# Mutations in a minibinder against an Hsp90 ATPase activator homologue domain

The target is the Activator of Hsp90 ATPase homologue 1/2-like C-terminal domain-containing protein.

Target sequence: MGHNIYFDLYINASKQQVFDAFCLPEHLNSWWTLKSSGQPELGATYNLNFTDTYNWFAKVSDIKPNEHFYLKMVNSDNDWMSTTFGITLEEDNNRTLVKFSHINWLENNHHYRFSAFCWSQLLQGLKNYIEKDIIIPFEKRN

Starting minibinder sequence: MILYIEVSEENFDEKTKLLKKFAKEYVKKHGIDISDYSFFSFDSDDEDIEILMIILDDEEVEENEDEFYEELEEYLK

Structures and effects alike are computed with a structure prediction model, not measured, and may not reflect real binding.

## I34Q/I55V

The first candidate carries I34Q in a loop and I55V in strand 3, and its predicted affinity falls sharply against the reference, here the starting design. In the reference, binder Ile34 packs on target Tyr10 and Arg95, while Ile55 only grazes target Phe7. With both mutations the binder no longer settles into a reliable position, so no new contacts can be read. Glutamine is polar where isoleucine was greasy, which may weaken the packing on Tyr10, but the two mutations are not separated. The starting design remains the reference.

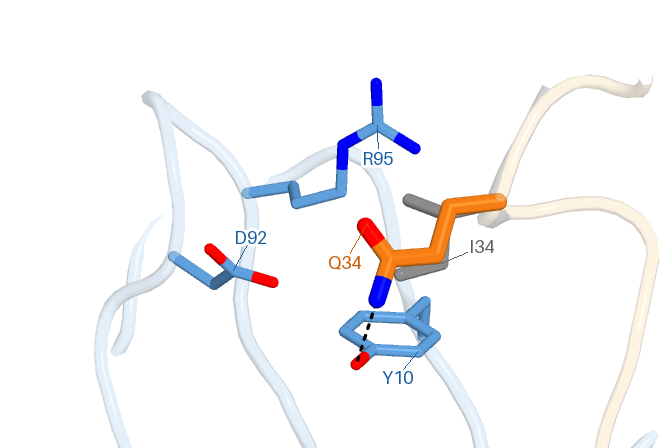
Close-up of I34Q, with the old side chain in gray, the new one in orange and target residues Tyr10, Asp92 and Arg95 in blue. Each close-up shows one of several predicted models, with close polar atoms joined by dashes; a bond that most other predictions lack is treated as absent in the text.

## K20M/S41T

K20M in helix 1 is combined with S41T in strand 2. Predicted affinity drops by a large margin, and the reference is unchanged. Binder Lys20 forms a salt bridge with target Asp8, and the backbone of Ser41 pairs with the backbone of target Tyr6. The candidate has no dependable placement. Methionine has no charge to offer Asp8, a probable cost, though the share due to S41T remains unknown.

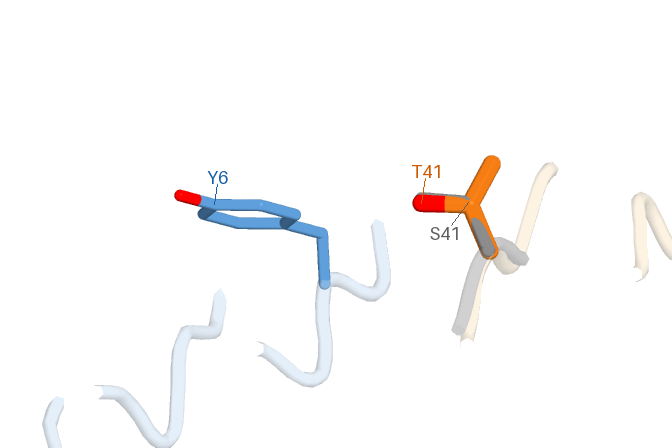
Close-up of S41T, with target residue Tyr6.

## S38A/F42Y/D43E

These three mutations sit together on strand 2, and with them predicted affinity falls a long way; none is kept. Here the interface stays readable. Ala38 still packs on target Phe7 but loses Leu9. Tyr42 keeps Ala116 and adds target Tyr112 and Arg113. Glu43 preserves everything Asp43 does: a hydrogen bond to His3, packing on His3 and Tyr112, and a backbone hydrogen bond to Tyr112. The smaller alanine probably explains the lost Leu9 contact, but that seems a modest change for so large a fall, and the contacts leave most of it unexplained.

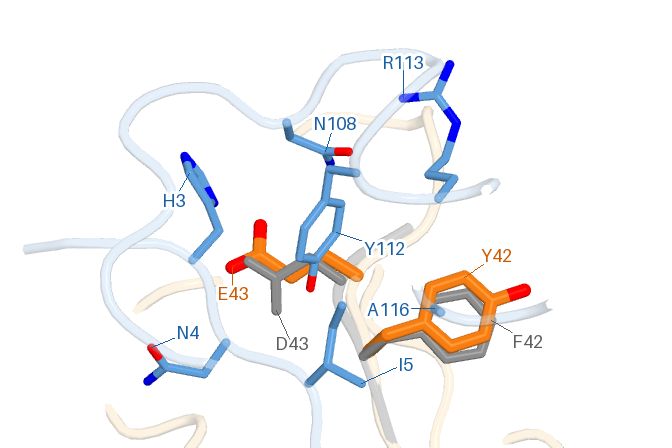
Close-up of F42Y and D43E, with target residues His3, Asn4, Ile5, Asn108, Tyr112, Arg113 and Ala116.

## F40W/F42R/I55T

With F40W and F42R on strand 2 and I55T on strand 3, the candidate shows a steep fall in predicted affinity, so the starting design is still the reference. Phe40 packs on target Phe7, Ala116 and Ser120; Trp40 keeps the first two, loses Ser120 and gains a side-chain hydrogen bond to the backbone of Ala116. Arg42 touches Tyr112, Arg113 and Ala116, whereas Phe42 packs on Ala116 alone. Thr55 loses the faint touch on Phe7. Elsewhere, binder Phe39 now packs on Asp8 and Asp45 forms a salt bridge with Arg113. Extra contacts do not rescue the candidate; a likely penalty is the positive charge of Arg42 lying close to that of target Arg113.

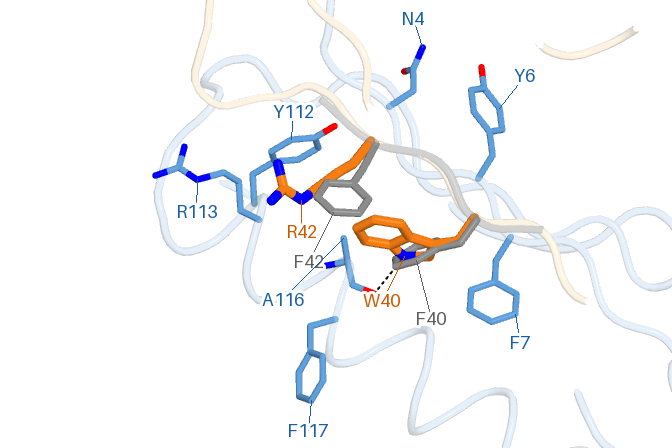
Close-up of F40W and F42R, with target residues Asn4, Tyr6, Phe7, Tyr112, Arg113, Ala116 and Phe117.

## I34L/D43V/S44Y

I34L and S44Y change loop residues and D43V a strand 2 residue. Together they bring a large fall in predicted affinity, and the reference stands. Asp43 bonds to target His3 and packs on His3 and Tyr112, while the backbone of Ser44 bonds to Asn108. The candidate's position is too uncertain to show what replaces these contacts. Valine cannot make the side-chain hydrogen bond to His3, which may contribute.

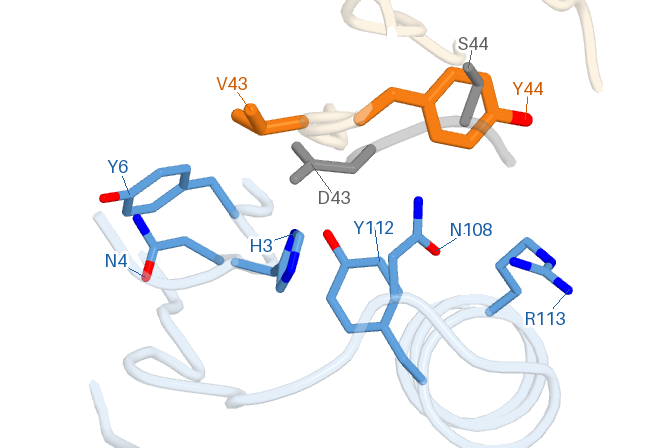
Close-up of D43V and S44Y, with target residues His3, Asn4, Tyr6, Asn108, Tyr112 and Arg113.

## E9A/F40Y/D43R

This candidate joins E9A in helix 1 to F40Y and D43R in strand 2, and predicted affinity again falls sharply. The reference does not change. Glu9 hardly meets the target, coming near only Met1, so the more substantial contacts at stake are those of Phe40 with Phe7, Ala116 and Ser120, and of Asp43 with His3 and Tyr112. No trustworthy placement emerges. D43R reverses a charge beside His3, a plausible source of trouble, but F40Y changes the same strand and cannot be excluded.

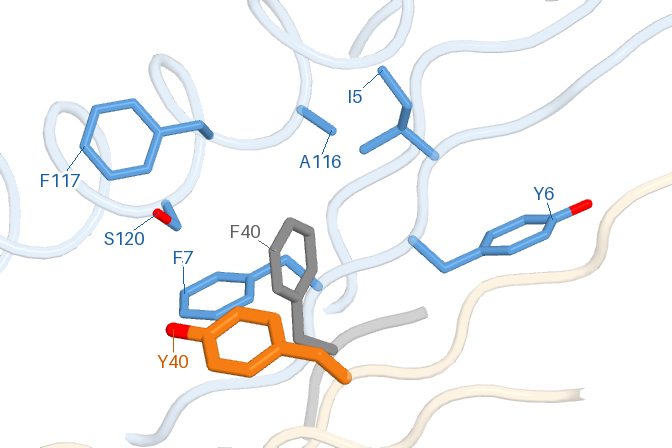
Close-up of F40Y, laid onto the earlier design's pose, with target residues Ile5, Tyr6, Phe7, Ala116, Phe117 and Ser120.

## D33E/S38K/I55L

D33E in a loop, S38K in strand 2 and I55L in strand 3 make up the next candidate, whose predicted affinity is far below that of the reference, still the starting design. Asp33 and Ile55 make only marginal contact, with target Arg95 and Phe7 respectively. Ser38 matters more, packing on Phe7 and Leu9. The predicted complex loses its definition, and one likely reason is the charged lysine facing two greasy target residues.

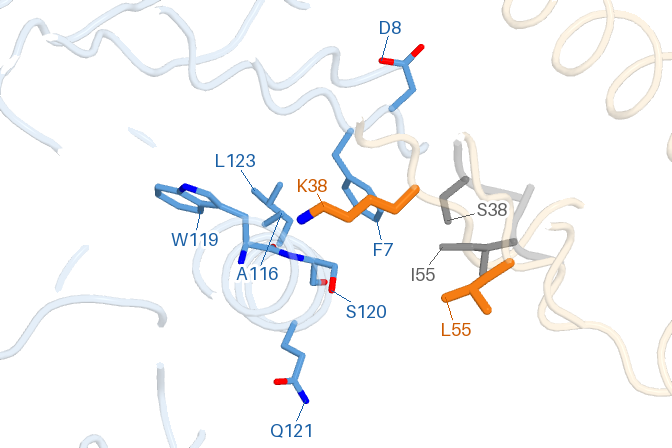
Close-up of S38K and I55L, laid onto the earlier design's pose, with target residues Phe7, Asp8, Ala116, Trp119, Ser120, Gln121 and Leu123.

## S41Y/D43F

Two strand 2 mutations, S41Y and D43F, produce another large fall in predicted affinity, and neither is carried forward. Ser41 pairs through its backbone with target Tyr6; Asp43 bonds to His3 and packs on His3 and Tyr112. The candidate gives no reliable view of either site. Phenylalanine could still pack, but it lacks the polar group needed for the His3 hydrogen bond, which may be part of the loss.

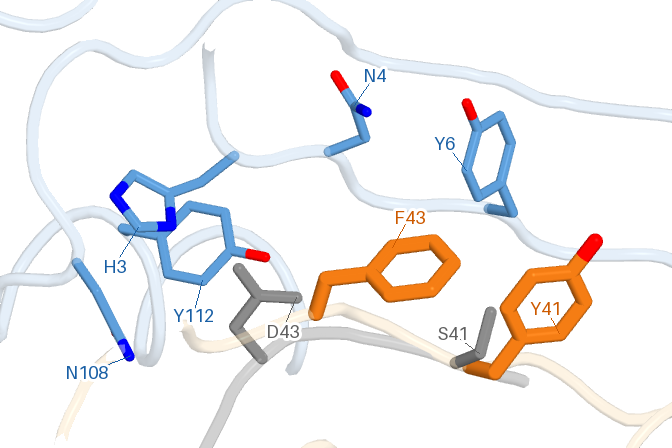
Close-up of S41Y and D43F, with target residues His3, Asn4, Tyr6, Asn108 and Tyr112.

## F40L/D43E/D46K

F40L and D43E on strand 2 join D46K in a loop, and predicted affinity rises plainly. This candidate becomes the reference, so Leu40, Glu43 and Lys46 are carried forward. Leu40 keeps target Phe7 and Ala116 but gives up Ser120. Glu43 repeats all the contacts of Asp43 with His3 and Tyr112, as expected from its matching charge. Residue 46 has no lasting target contact before or after. Around them, Phe42 now also packs on Arg113 and Phe117, and Met53 on Phe117. The smaller leucine may let these neighbors settle closer, but the three mutations arrive together and none can be credited alone.

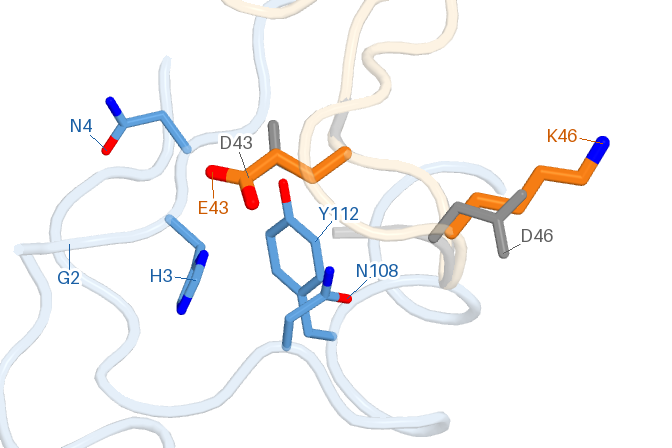
Close-up of D43E and D46K, with target residues Gly2, His3, Asn4, Asn108 and Tyr112.

## L40A/M53V/I55L

Made on the new reference, L40A in strand 2 with M53V and I55L in strand 3 sends predicted affinity down sharply, and the reference holds. Ala40 keeps Phe7 but loses Ala116, and Val53 loses Phe117. Leu55 has no steady contact. The damage spreads: Ser38 loses Phe7, and Phe42 loses Arg113 and Phe117. Alanine and valine are both smaller than the residues they replace, so the greasy patch is probably underfilled.

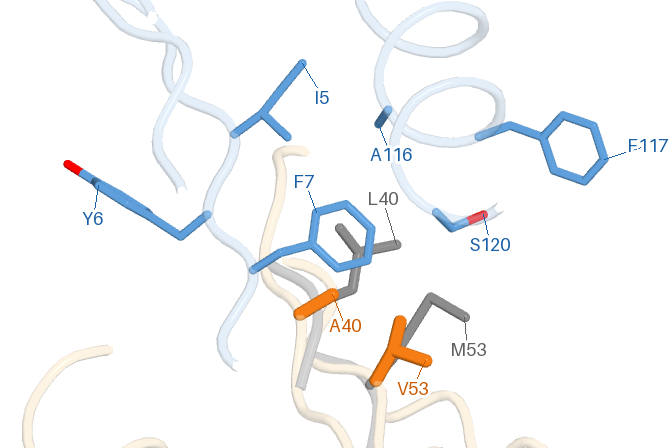
Close-up of L40A and M53V, with target residues Ile5, Tyr6, Phe7, Ala116, Phe117 and Ser120.

## S38A/F42Y/E63L

S38A and F42Y return on strand 2, now with E63L in helix 2. Predicted affinity falls, plainly but less drastically than in the previous candidate, and the reference is retained. Ala38 keeps both Phe7 and Leu9. Tyr42 holds Tyr112, Arg113 and Ala116 but loses Phe117, and Met53 loses Phe117 too. Residue 63 is away from the target throughout. The added polar hydroxyl of tyrosine may suit the surroundings of Phe117 less well than plain phenylalanine.

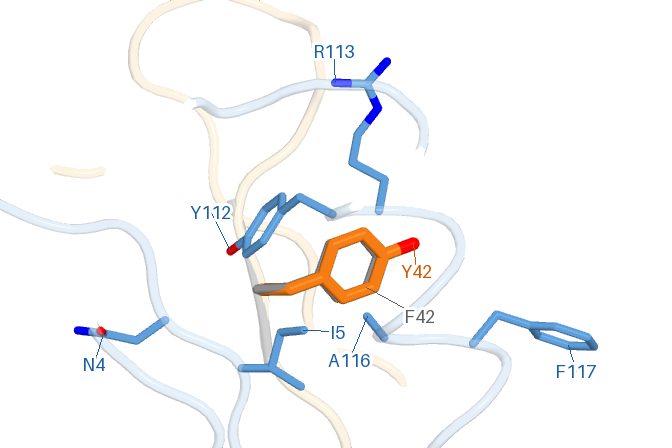
Close-up of F42Y, with target residues Asn4, Ile5, Tyr112, Arg113, Ala116 and Phe117.

## I51V/D58N

I51V in strand 3 and D58N in a loop give a plain rise in predicted affinity. The candidate becomes the reference, and Val51 and Asn58 join the earlier mutations. Neither position has a steady target contact before or after, so direct contacts do not explain the gain. An effect on the binder's own fold is possible, but nothing here demonstrates it.

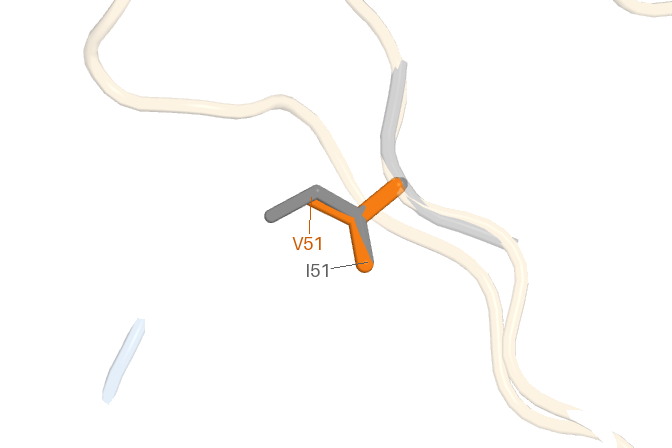
Close-up of I51V, where no target residue is close enough to be drawn.

## S35D/Y37K/L40K

S35D in a loop and Y37K and L40K in strand 2 cause a large fall in predicted affinity against the updated reference, which is kept. In that reference, the backbone of Ser35 bonds to target Lys127, Tyr37 packs on Tyr10, and Leu40 packs on Phe7, Ala116 and Phe117. The altered binder finds no convincing position. Lysine at 40 would put a charge against a greasy patch, a likely though not isolated cause.

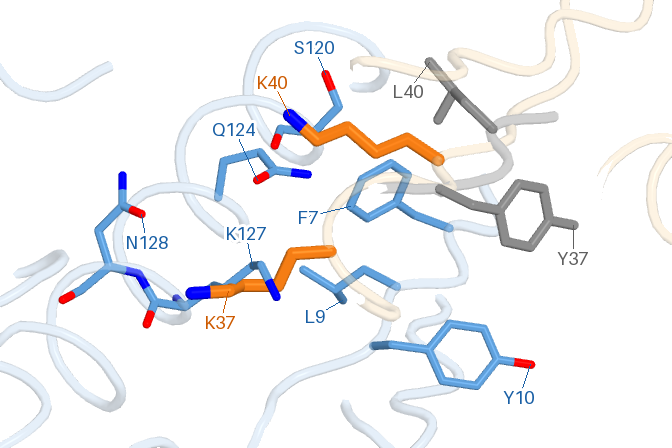
Close-up of Y37K and L40K, laid onto the earlier design's pose, with target residues Phe7, Leu9, Tyr10, Ser120, Gln124, Lys127 and Asn128.

## F39L/L40F/D45F

F39L and L40F on strand 2, with D45F in the following loop, lower predicted affinity greatly; the reference is unaltered. Phe39 pairs through its backbone with target Asp8, and Asp45 packs on Arg113. The new arrangement cannot be read with confidence. L40F restores a residue the starting design carried, so it is not an obvious culprit. D45F removes a negative charge next to positive Arg113, which may hurt.

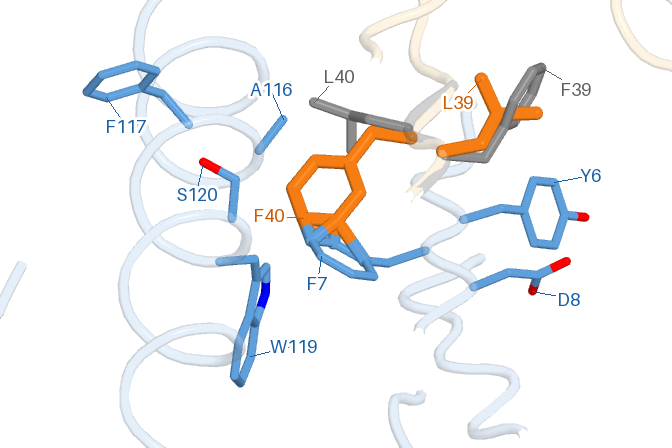
Close-up of F39L and L40F, with target residues Tyr6, Phe7, Asp8, Ala116, Phe117, Trp119 and Ser120.

## Y37W/S41Y

Both mutations, Y37W and S41Y, lie on strand 2, and predicted affinity falls far below the reference, which stays in place. Tyr41 keeps the backbone pairing with target Tyr6 and even packs on that residue. Trp37, however, merely grazes Leu9 and Tyr10, where Tyr37 packed firmly on Tyr10. The bulkier tryptophan probably fits this spot less well, although S41Y may also contribute.

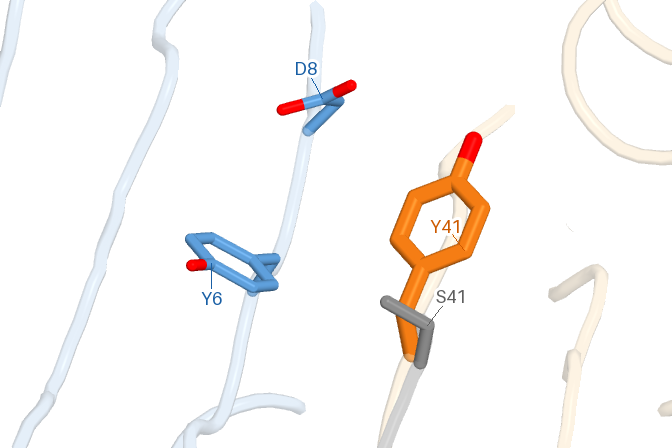
Close-up of S41Y, with target residues Tyr6 and Asp8.

## K20R/I34V

K20R in helix 1 and I34V in a loop are conservative mutations, yet predicted affinity falls sharply and the reference remains. Arg20 keeps the salt bridge with target Asp8, and Val34 still packs on Tyr10 and Arg95. The one recorded loss is elsewhere, between Leu40 and Phe117. Valine is slightly smaller than isoleucine, but the contacts do not account for a fall of this size.

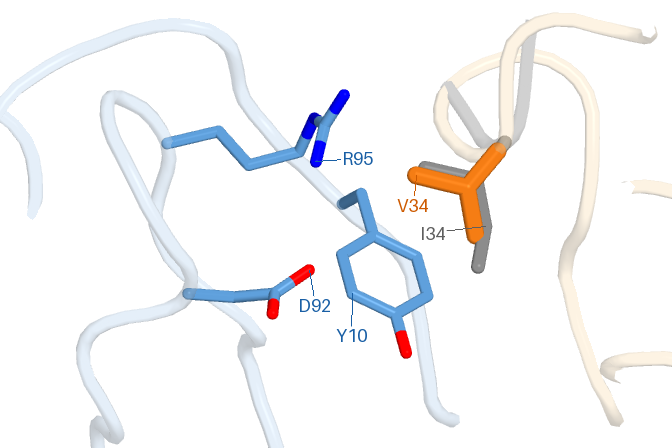
Close-up of I34V, with target residues Tyr10, Asp92 and Arg95.

## F12L/Y37H/L40E

F12L in helix 1 is combined with Y37H and L40E in strand 2. Predicted affinity falls heavily, and the reference is again kept. Phe12 only brushes target Tyr6, whereas Tyr37 packs on Tyr10 and Leu40 on Phe7, Ala116 and Phe117. No dependable interface forms. Glutamate would bring a negative charge to the greasy patch around residue 40, a probable handicap.

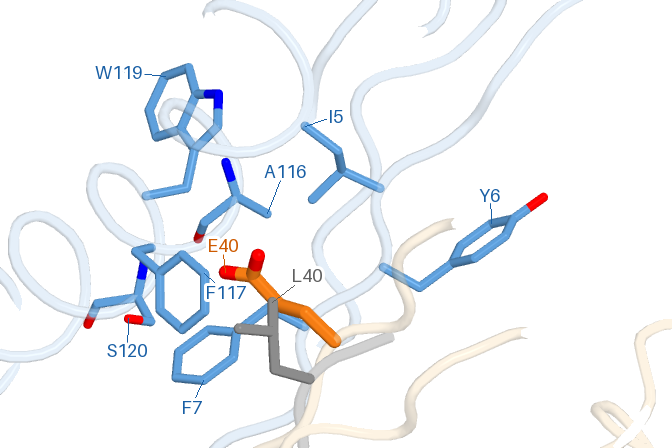
Close-up of L40E, laid onto the earlier design's pose, with target residues Ile5, Tyr6, Phe7, Ala116, Phe117, Trp119 and Ser120.

## Best design

The best design overall is the starting minibinder with F40L/D43E/D46K/I51V/D58N, and its predicted affinity is plainly above that of the start.

Final minibinder sequence: MILYIEVSEENFDEKTKLLKKFAKEYVKKHGIDISDYSFLSFESDKEDIEVLMIILDNEEVEENEDEFYEELEEYLK

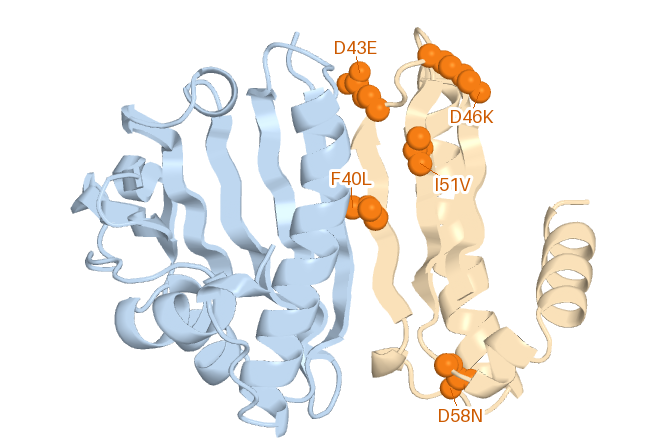
The whole final complex, with the target in pale blue, the binder in pale orange and the side chains that differ from the start as orange spheres.

## What this target wants from a binder

The predictions favor a binder whose strand 2 lies along the target strand containing Tyr6, Phe7 and Asp8, with backbone pairing from residues 39 and 41. At position 40 they favor a medium-sized greasy side chain against Phe7, Ala116 and Phe117: leucine appears in the best design, while candidates with alanine, lysine or glutamate there fall sharply. Phenylalanine at 42 is the safest choice beside Ala116 and Phe117, since both candidates with tyrosine and the one with arginine lose predicted affinity.

Position 43 calls for an acidic side chain facing His3. Glutamate appears in one failed and one improved combination, so it is compatible with a good interface but no guarantee of one. Valine, arginine and phenylalanine occur only in candidates that fall. Tyrosine at 37, facing Tyr10, and isoleucine at 34, facing Tyr10 and Arg95, are best left alone, as is Lys20 opposite Asp8; even close substitutes at 34 and 20 appear in failed candidates. A small serine at 38 also looks preferable to lysine near Phe7 and Leu9.

What to avoid is charge within the greasy patch, positive charge near Arg113, and the loss of negative charge at 43. Most of these lessons come from combined mutations, so they are leanings rather than isolated effects. The gain with I51V/D58N is a reminder that positions away from the target can matter for reasons the contacts do not show.